# Redesigning a nanobody against a TetR/AcrR family domain

A lysine sits on one of this target's helices, next to a row of hydrophobic side chains, offering both a positive charge and a long hydrocarbon stem. The target is a TetR/AcrR family transcriptional regulator C-terminal domain-containing protein from Negativicutes, and the binder is a nanobody. All structures and outcomes here are computed by modelling the interface, not measured.

Target: MITRQTTKEILAASIMELAKRKSVDKITVKEIAGNCNLTSPTFYHHFQDKYQLLAWIYNRKLEALFTSASGIVSWHQMLMAVCSPLQDNRAFYSNVLKNTAGQTSFRYRTNDYAIALLVKCLQECNGGKKLPADILFFLRFYMRACSETINDWFLEGEKISLEELTALLDAAMPEPLEPYLKPQPGLAAGNLQNGF

Starting nanobody: EVQLVESGGGLVQPGGSLRLSCAASGRNVDLYDMGWFRQAPGKGRELVASIFFSGDRTYYPDSVEGRFTISRDNAKRMVYLQMNSLRAEDTAVYYCAAEDILSYSDEYDYWGQGTQVTVSS

Modelled complex:
Amino acid sequence: MITRQTTKEILAASIMELAKRKSVDKITVKEIAGNCNLTSPTFYHHFQDKYQLLAWIYNRKLEALFTSASGIVSWHQMLMAVCSPLQDNRAFYSNVLKNTAGQTSFRYRTNDYAIALLVKCLQECNGGKKLPADILFFLRFYMRACSETINDWFLEGEKISLEELTALLDAAMPEPLEPYLKPQPGLAAGNLQNGF
Amino acid sequence: EVQLVESGGGLVQPGGSLRLSCAASGRNVDLYDMGWFRQAPGKGRELVASIFFSGDRTYYPDSVEGRFTISRDNAKRMVYLQMNSLRAEDTAVYYCAAEDILSYSDEYDYWGQGTQVTVSS
């Protein structure tokens, strides 16, 4: 079925096109809106600024992976799926990673969003109970380390394969996270039972 | 630091409608779950609506379900509570609250100052 593009999707396509020619820190909201025959007020109806748009482009792909109807994903496969958007559009993501920083940092915004999604997913699988404080600490630690390692690998030219990278990241998992991210056979049904 | 400022309270007749607004500011406020609480005279605070940071899940207790709707607009950093079919027992101070998903606490971390809603003839 062909689904009509939303305004958010049209704005996303516009900034991705402009980013082929220009560092994202130099692209203006007026240019983003104008490039797709929209106005700056229309942009601001959907996004607070262009950095929220940049994060949205990646975060919506991540949401789809966590809520996919295919349902059965190991943690290793999830790491591969987190990395694949970067490889599908290297020029764009290289531009974004290099040219955002501080409060505008793409890395910071997308990593915190990914952690929040994972925390909510794990809590829903456990009847809505909050994660133990030490598990939350290890999860934040591990997710930030994975994110920075992936970003470095990507920006340094992908010197090892994606499969090798994700296998190494999986092997680096803190042991206390294993029951949450790699549950043993026979645990309750759900996406997390299958390794995520 | 997160700051929350409510508005939109007032006097309304039974059966009427009112829309509360909460302006949220601060670092990473887009990643906070948001809620509306109320406190009637002589009672504790009670949750009347909550919404996930993503905006895709909402919760309402039975006392307001079907009458109240929470929504959020992350572009404007606003959270809204649409209150319809208001009753005298809805009279209370209404508070906007925010919970950091990555917090080690079970409680909402930030609260506004409250806005009065009075339902009477």

Numbering runs sequentially along each chain, with no antibody scheme. The lysine is target K120. Each variant is built on and compared with the incumbent, the best design so far.

## L31→G + S103→R + D106→E

Would L31→G + S103→R + D106→E make the binder better?

Prediction: Probably not; it looks worse. In the incumbent, CDR1's L31 rests against target D112 and Y113. In CDR3, S103 grazes target K130 and L136, and D106 grazes K130. The variant has no reliable placement. Glycine's missing side chain could matter, but the three substitutions cannot be separated.

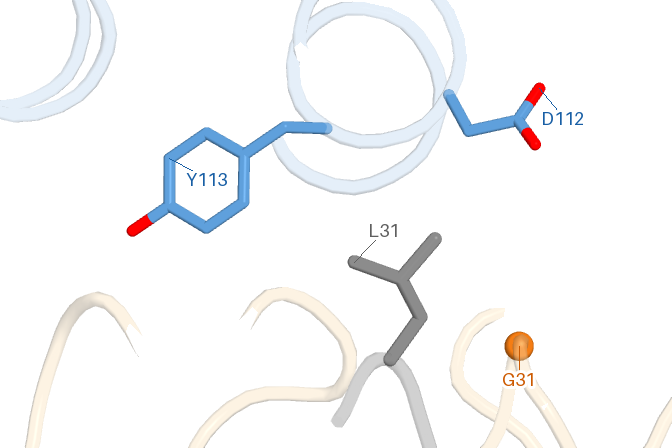
L31→G beside target D112 and Y113, with the old side chain gray, the new residue orange and the target's residues blue. In every panel, a dashed line is a polar contact in that particular model; the text follows the consensus of the predictions, so the two can differ.

## L31→V

Is L31→V likely to hurt the interaction?

Prediction: No, it should help. Valine keeps leucine's contacts with target D112 and Y113 and adds A116, suggesting that a shorter, branched side chain sits more snugly on this helix.

The binder's framework adjusts too. D73 forms a salt bridge with target K8, N74 and A75 make backbone hydrogen bonds to target Q52 and Q48 respectively, and A75 leaves target H46. V31 is carried forward.

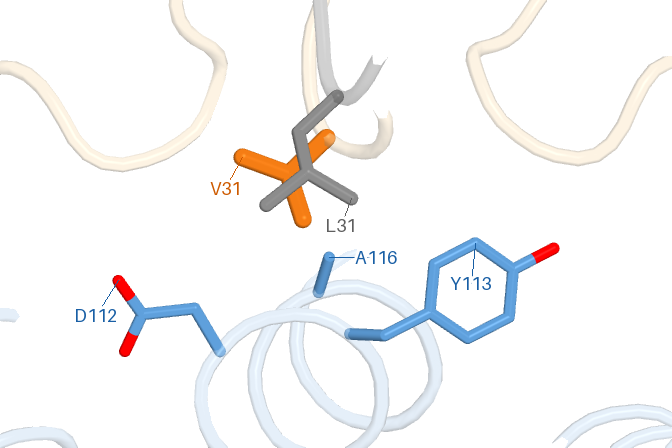
L31→V beside target D112, Y113 and A116.

## D30→E + L102→V + S105→Q

Does binding weaken after D30→E + L102→V + S105→Q?

Prediction: Yes, sharply. In the incumbent, CDR1's D30 hydrogen-bonds to target Q52. CDR3's L102 lies against target D112, I115 and R140, with a backbone hydrogen bond to R140, and S105 makes one to target K130. The variant's position is uncertain. Valine may fall short of leucine's reach, though any of the three substitutions could be responsible.

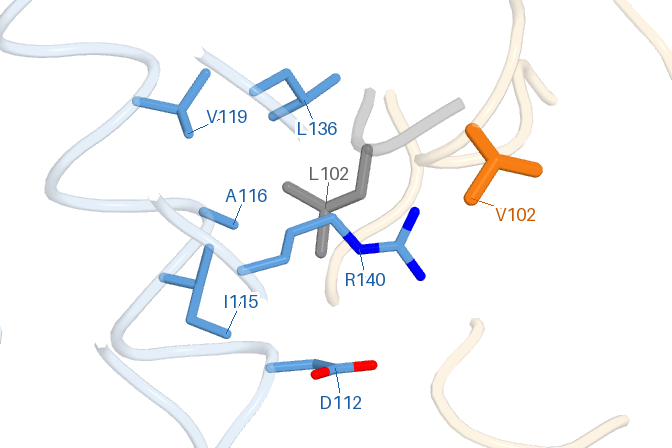
L102→V, overlaid on the incumbent's pose, with target D112, I115, A116, V119, L136 and R140.

## F53→N

Would F53→N improve the binder?

Prediction: Probably not; it looks much worse. CDR2's F53 covers target Y113, A116, L117 and K120. With asparagine, no convincing complex emerges, plausibly because a small polar amide cannot replace a ring on this largely hydrophobic patch.

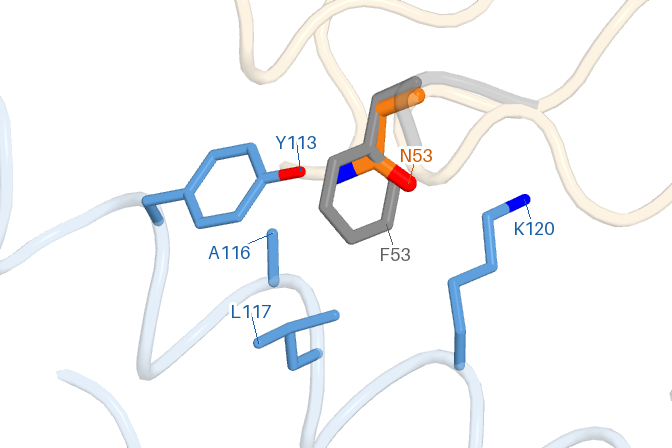
F53→N, overlaid on the incumbent's pose, with target Y113, A116, L117 and K120.

## F53→W

Is F53→W likely to harm the interaction?

Prediction: Yes, severely. Tryptophan offers the same four target residues a larger aromatic surface, yet the nanobody finds no dependable fit. Taken with asparagine, this suggests that the patch requires the right size and shape as well as hydrophobicity.

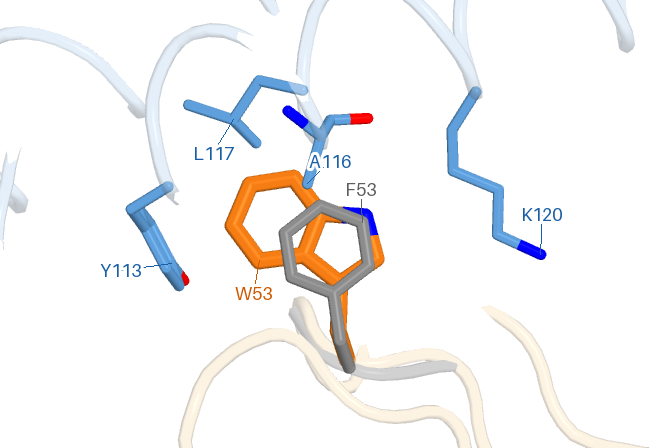
F53→W, overlaid on the incumbent's pose, with target Y113, A116, L117 and K120.

## S54→G

Does binding drop after S54→G?

Prediction: Yes, steeply. CDR2's S54 only brushes target Y113 and L117, so its contacts do not explain why the variant's placement becomes doubtful. Glycine may loosen the loop that presents the binder's F53.

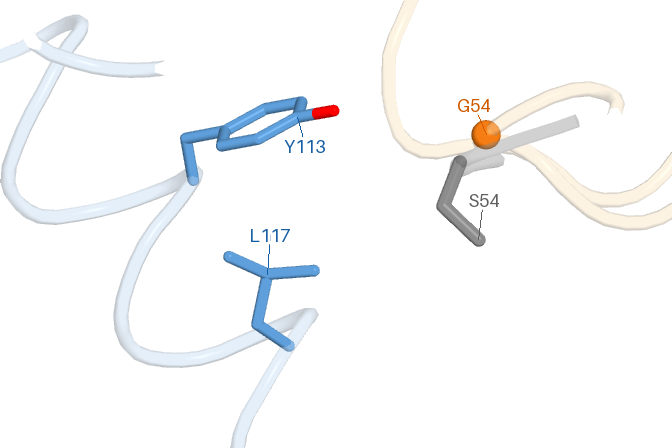
S54→G beside target Y113 and L117.

## L102→Q + D106→Q

Would L102→Q + D106→Q make a better binder?

Prediction: Probably not; it looks worse. One substitution puts a polar amide where leucine meets target D112, I115 and R140. The other removes the charge that pairs D106 with target K130 in this incumbent. Either could explain why the variant has no well-defined pose.

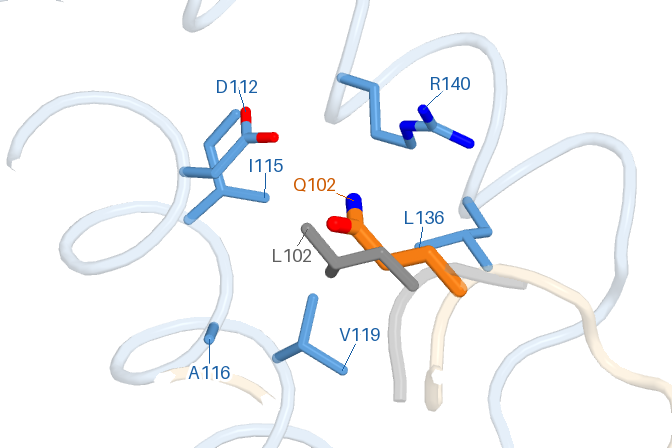
L102→Q, overlaid on the incumbent's pose, with target D112, I115, A116, V119, L136 and R140.

## D106→G

Is D106→G alone likely to hurt?

Prediction: Yes, it likely does. Glycine cannot make aspartate's salt bridge to target K130, and the complex is no longer modelled with confidence. Lost charge is a plausible cause, as is a more flexible CDR3.

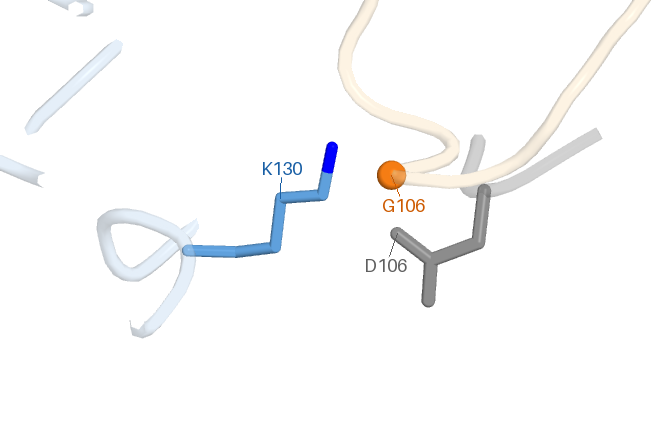
D106→G beside target K130.

## E99→F

Does binding fall after E99→F?

Prediction: Yes, a long way. CDR3's E99 also forms a salt bridge with target K130. Phenylalanine replaces that acid with a bulky neutral ring, and no trustworthy arrangement results. Lost charge and crowding may both contribute.

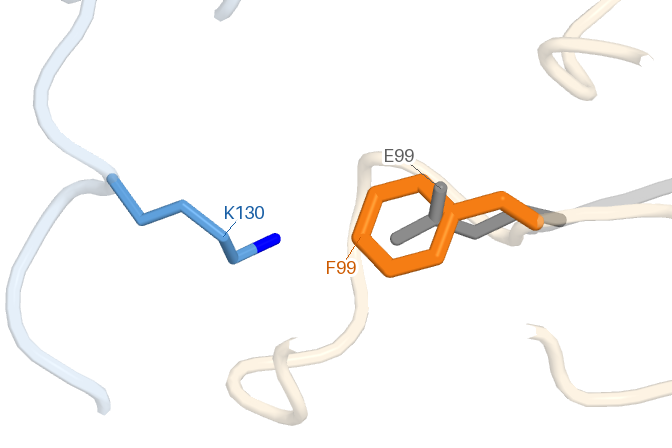
E99→F beside target K130.

## S54→N + R57→K

Would S54→N + R57→K improve the binder?

Prediction: Probably, yes. In CDR2, N54 keeps serine's light touch on target Y113 and L117 and just reaches E63. K57 preserves arginine's salt bridge to target E124 and also nestles against it.

Elsewhere, the binder's A75, I101 and Y104 gain contacts with target H46, V119 and F137, respectively. Its R27, D30 and D73 lose theirs with target Y108, Q52 and K8. Neither substitution can be credited alone, and both are carried forward.

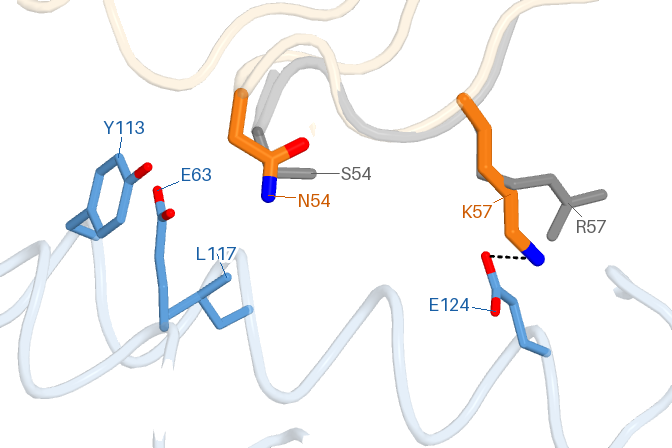
S54→N + R57→K with target E63, Y113, L117 and E124.

## F52→W

Is F52→W likely to damage the interaction?

Prediction: No, it should help. Both rings lie against target K120 and E124, so no new partner explains the gain. Tryptophan's broader face may cover more of their hydrocarbon stems, with room that seems lacking at neighbouring position 53. W52 joins the incumbent.

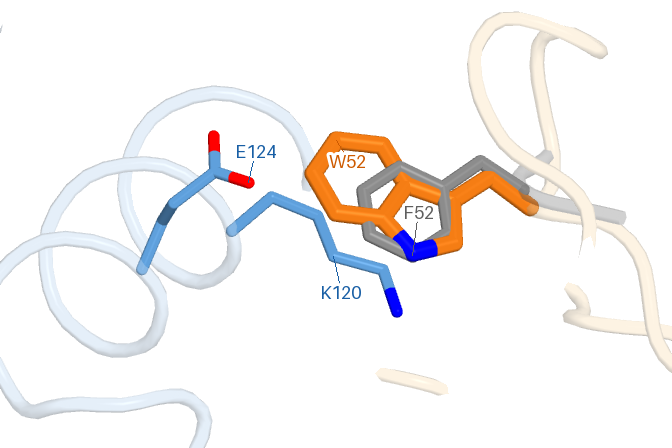
F52→W beside target K120 and E124.

## F53→Y + Y104→S + D106→I

Does binding decline after F53→Y + Y104→S + D106→I?

Prediction: Yes, greatly. Tyrosine brings a hydroxyl to F53's hydrophobic patch. Serine removes CDR3's Y104 ring, which contacts target A133, L136 and F137, along with the hydroxyl available for its hydrogen bond to R140. Isoleucine replaces an acid that now only skims target K130. The variant cannot be placed reliably, and each substitution's share is unknown.

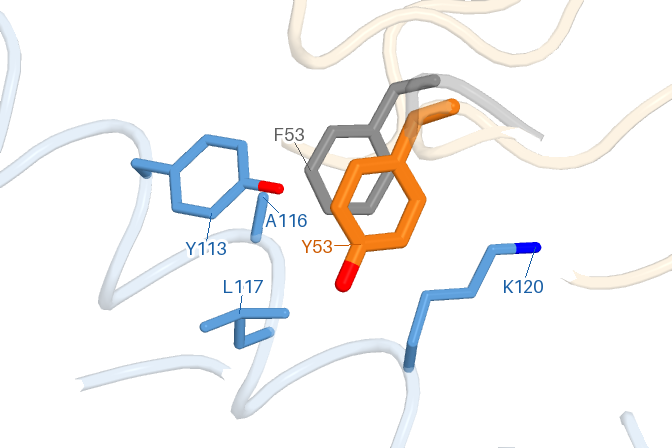
F53→Y beside target Y113, A116, L117 and K120.

## D56→S + E99→D + I101→V

Would D56→S + E99→D + I101→V make the binder better?

Prediction: Probably, yes, by a large margin. CDR2's position 56 has no lasting target contact before or after. In CDR3, D99 keeps the salt bridge to target K130, and V101 keeps isoleucine's contacts with target A116, V119 and K120.

The binder's D30 gains a salt bridge to target R109, and L102 reaches target A116, while N28 and R77 lose hydrogen bonds to target D112 and Q48. Shorter side chains may let CDR3 settle closer, but no substitution is isolated. All three are carried forward.

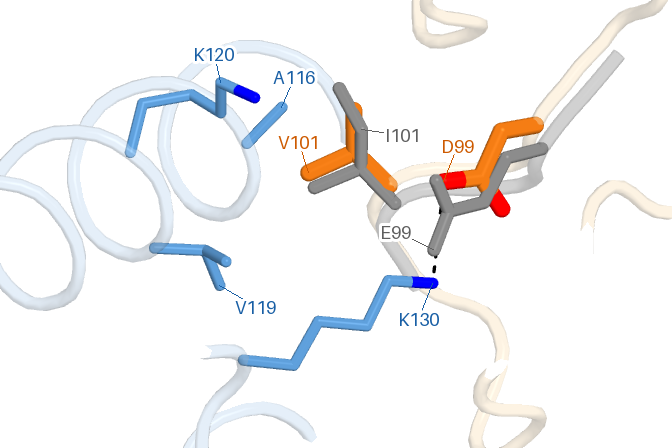
I101→V and E99→D with target A116, V119, K120 and K130.

## D99→A

Is D99→A likely to hurt the interaction?

Prediction: Yes, it likely does. Alanine loses the salt bridge to target K130 and makes no stable contact. The binder's D30 and Y104 also lose, respectively, a salt bridge to target R109 and packing against R140. New hydrogen bonds, from binder N28 to target D112 and from S103's backbone to K130, apparently fail to compensate. Since small and large neutral residues both fare worse at 99, charge probably matters.

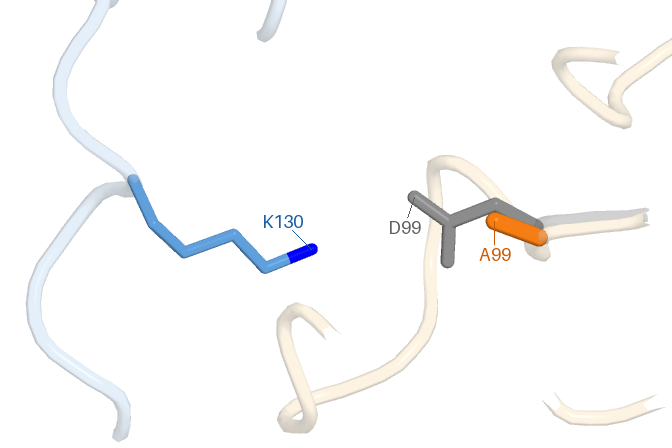
D99→A beside target K130.

## D33→I

Does binding weaken after D33→I?

Prediction: Yes, drastically. CDR1's D33 forms a salt bridge with target K120, and with isoleucine the pose becomes uncertain. Hydrophobic binder residues already flank this lysine, so its charged tip probably needs the acid.

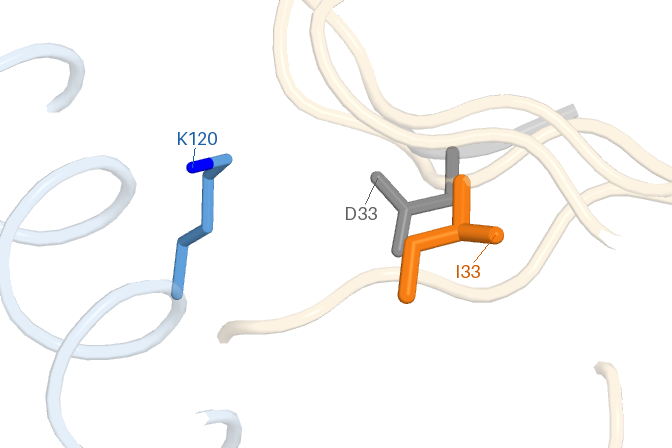
D33→I beside target K120.

## The final design

The best design carries L31→V + F52→W + S54→N + D56→S + R57→K + E99→D + I101→V. It is predicted to be far better than the start, with a confidently modelled interface.

Final nanobody: EVQLVESGGGLVQPGGSLRLSCAASGRNVDVYDMGWFRQAPGKGRELVASIWFNGSKTYYPDSVEGRFTISRDNAKRMVYLQMNSLRAEDTAVYYCAADDVLSYSDEYDYWGQGTQVTVSS

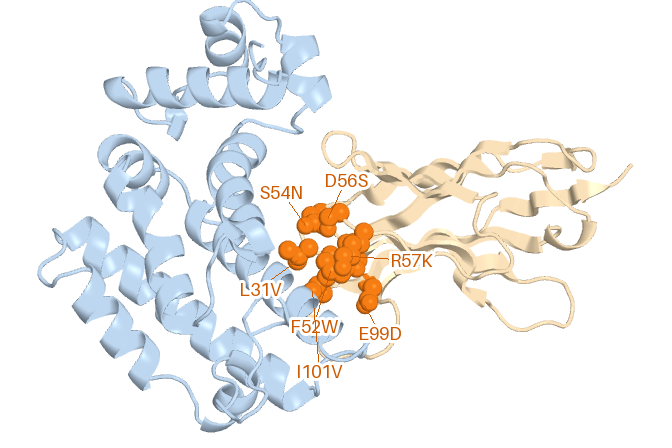
The whole final complex, with the target pale blue, the binder pale orange and side chains that differ from the start as orange spheres.

## What this target wants

The predictions favor closely fitted hydrophobic side chains along the target helix from D112 to E124: valine at binder position 31, tryptophan at 52 and phenylalanine at 53. V101, L102 and Y104 extend this packing across target V119, I115, L136, F137 and R140, though none is tested alone.

They also favor complementary charges: acids at binder positions 33 and 99 for target K120 and K130. The final model adds pairs between binder K57 and target E124, and binder D30 and target R109, while framework residues N74, A75 and R77 meet the target's H46–Q52 region.

The predictions argue against neutral replacements for the acids at 33 and 99, a small polar or oversized side chain at 53, and glycine at 54 or 106.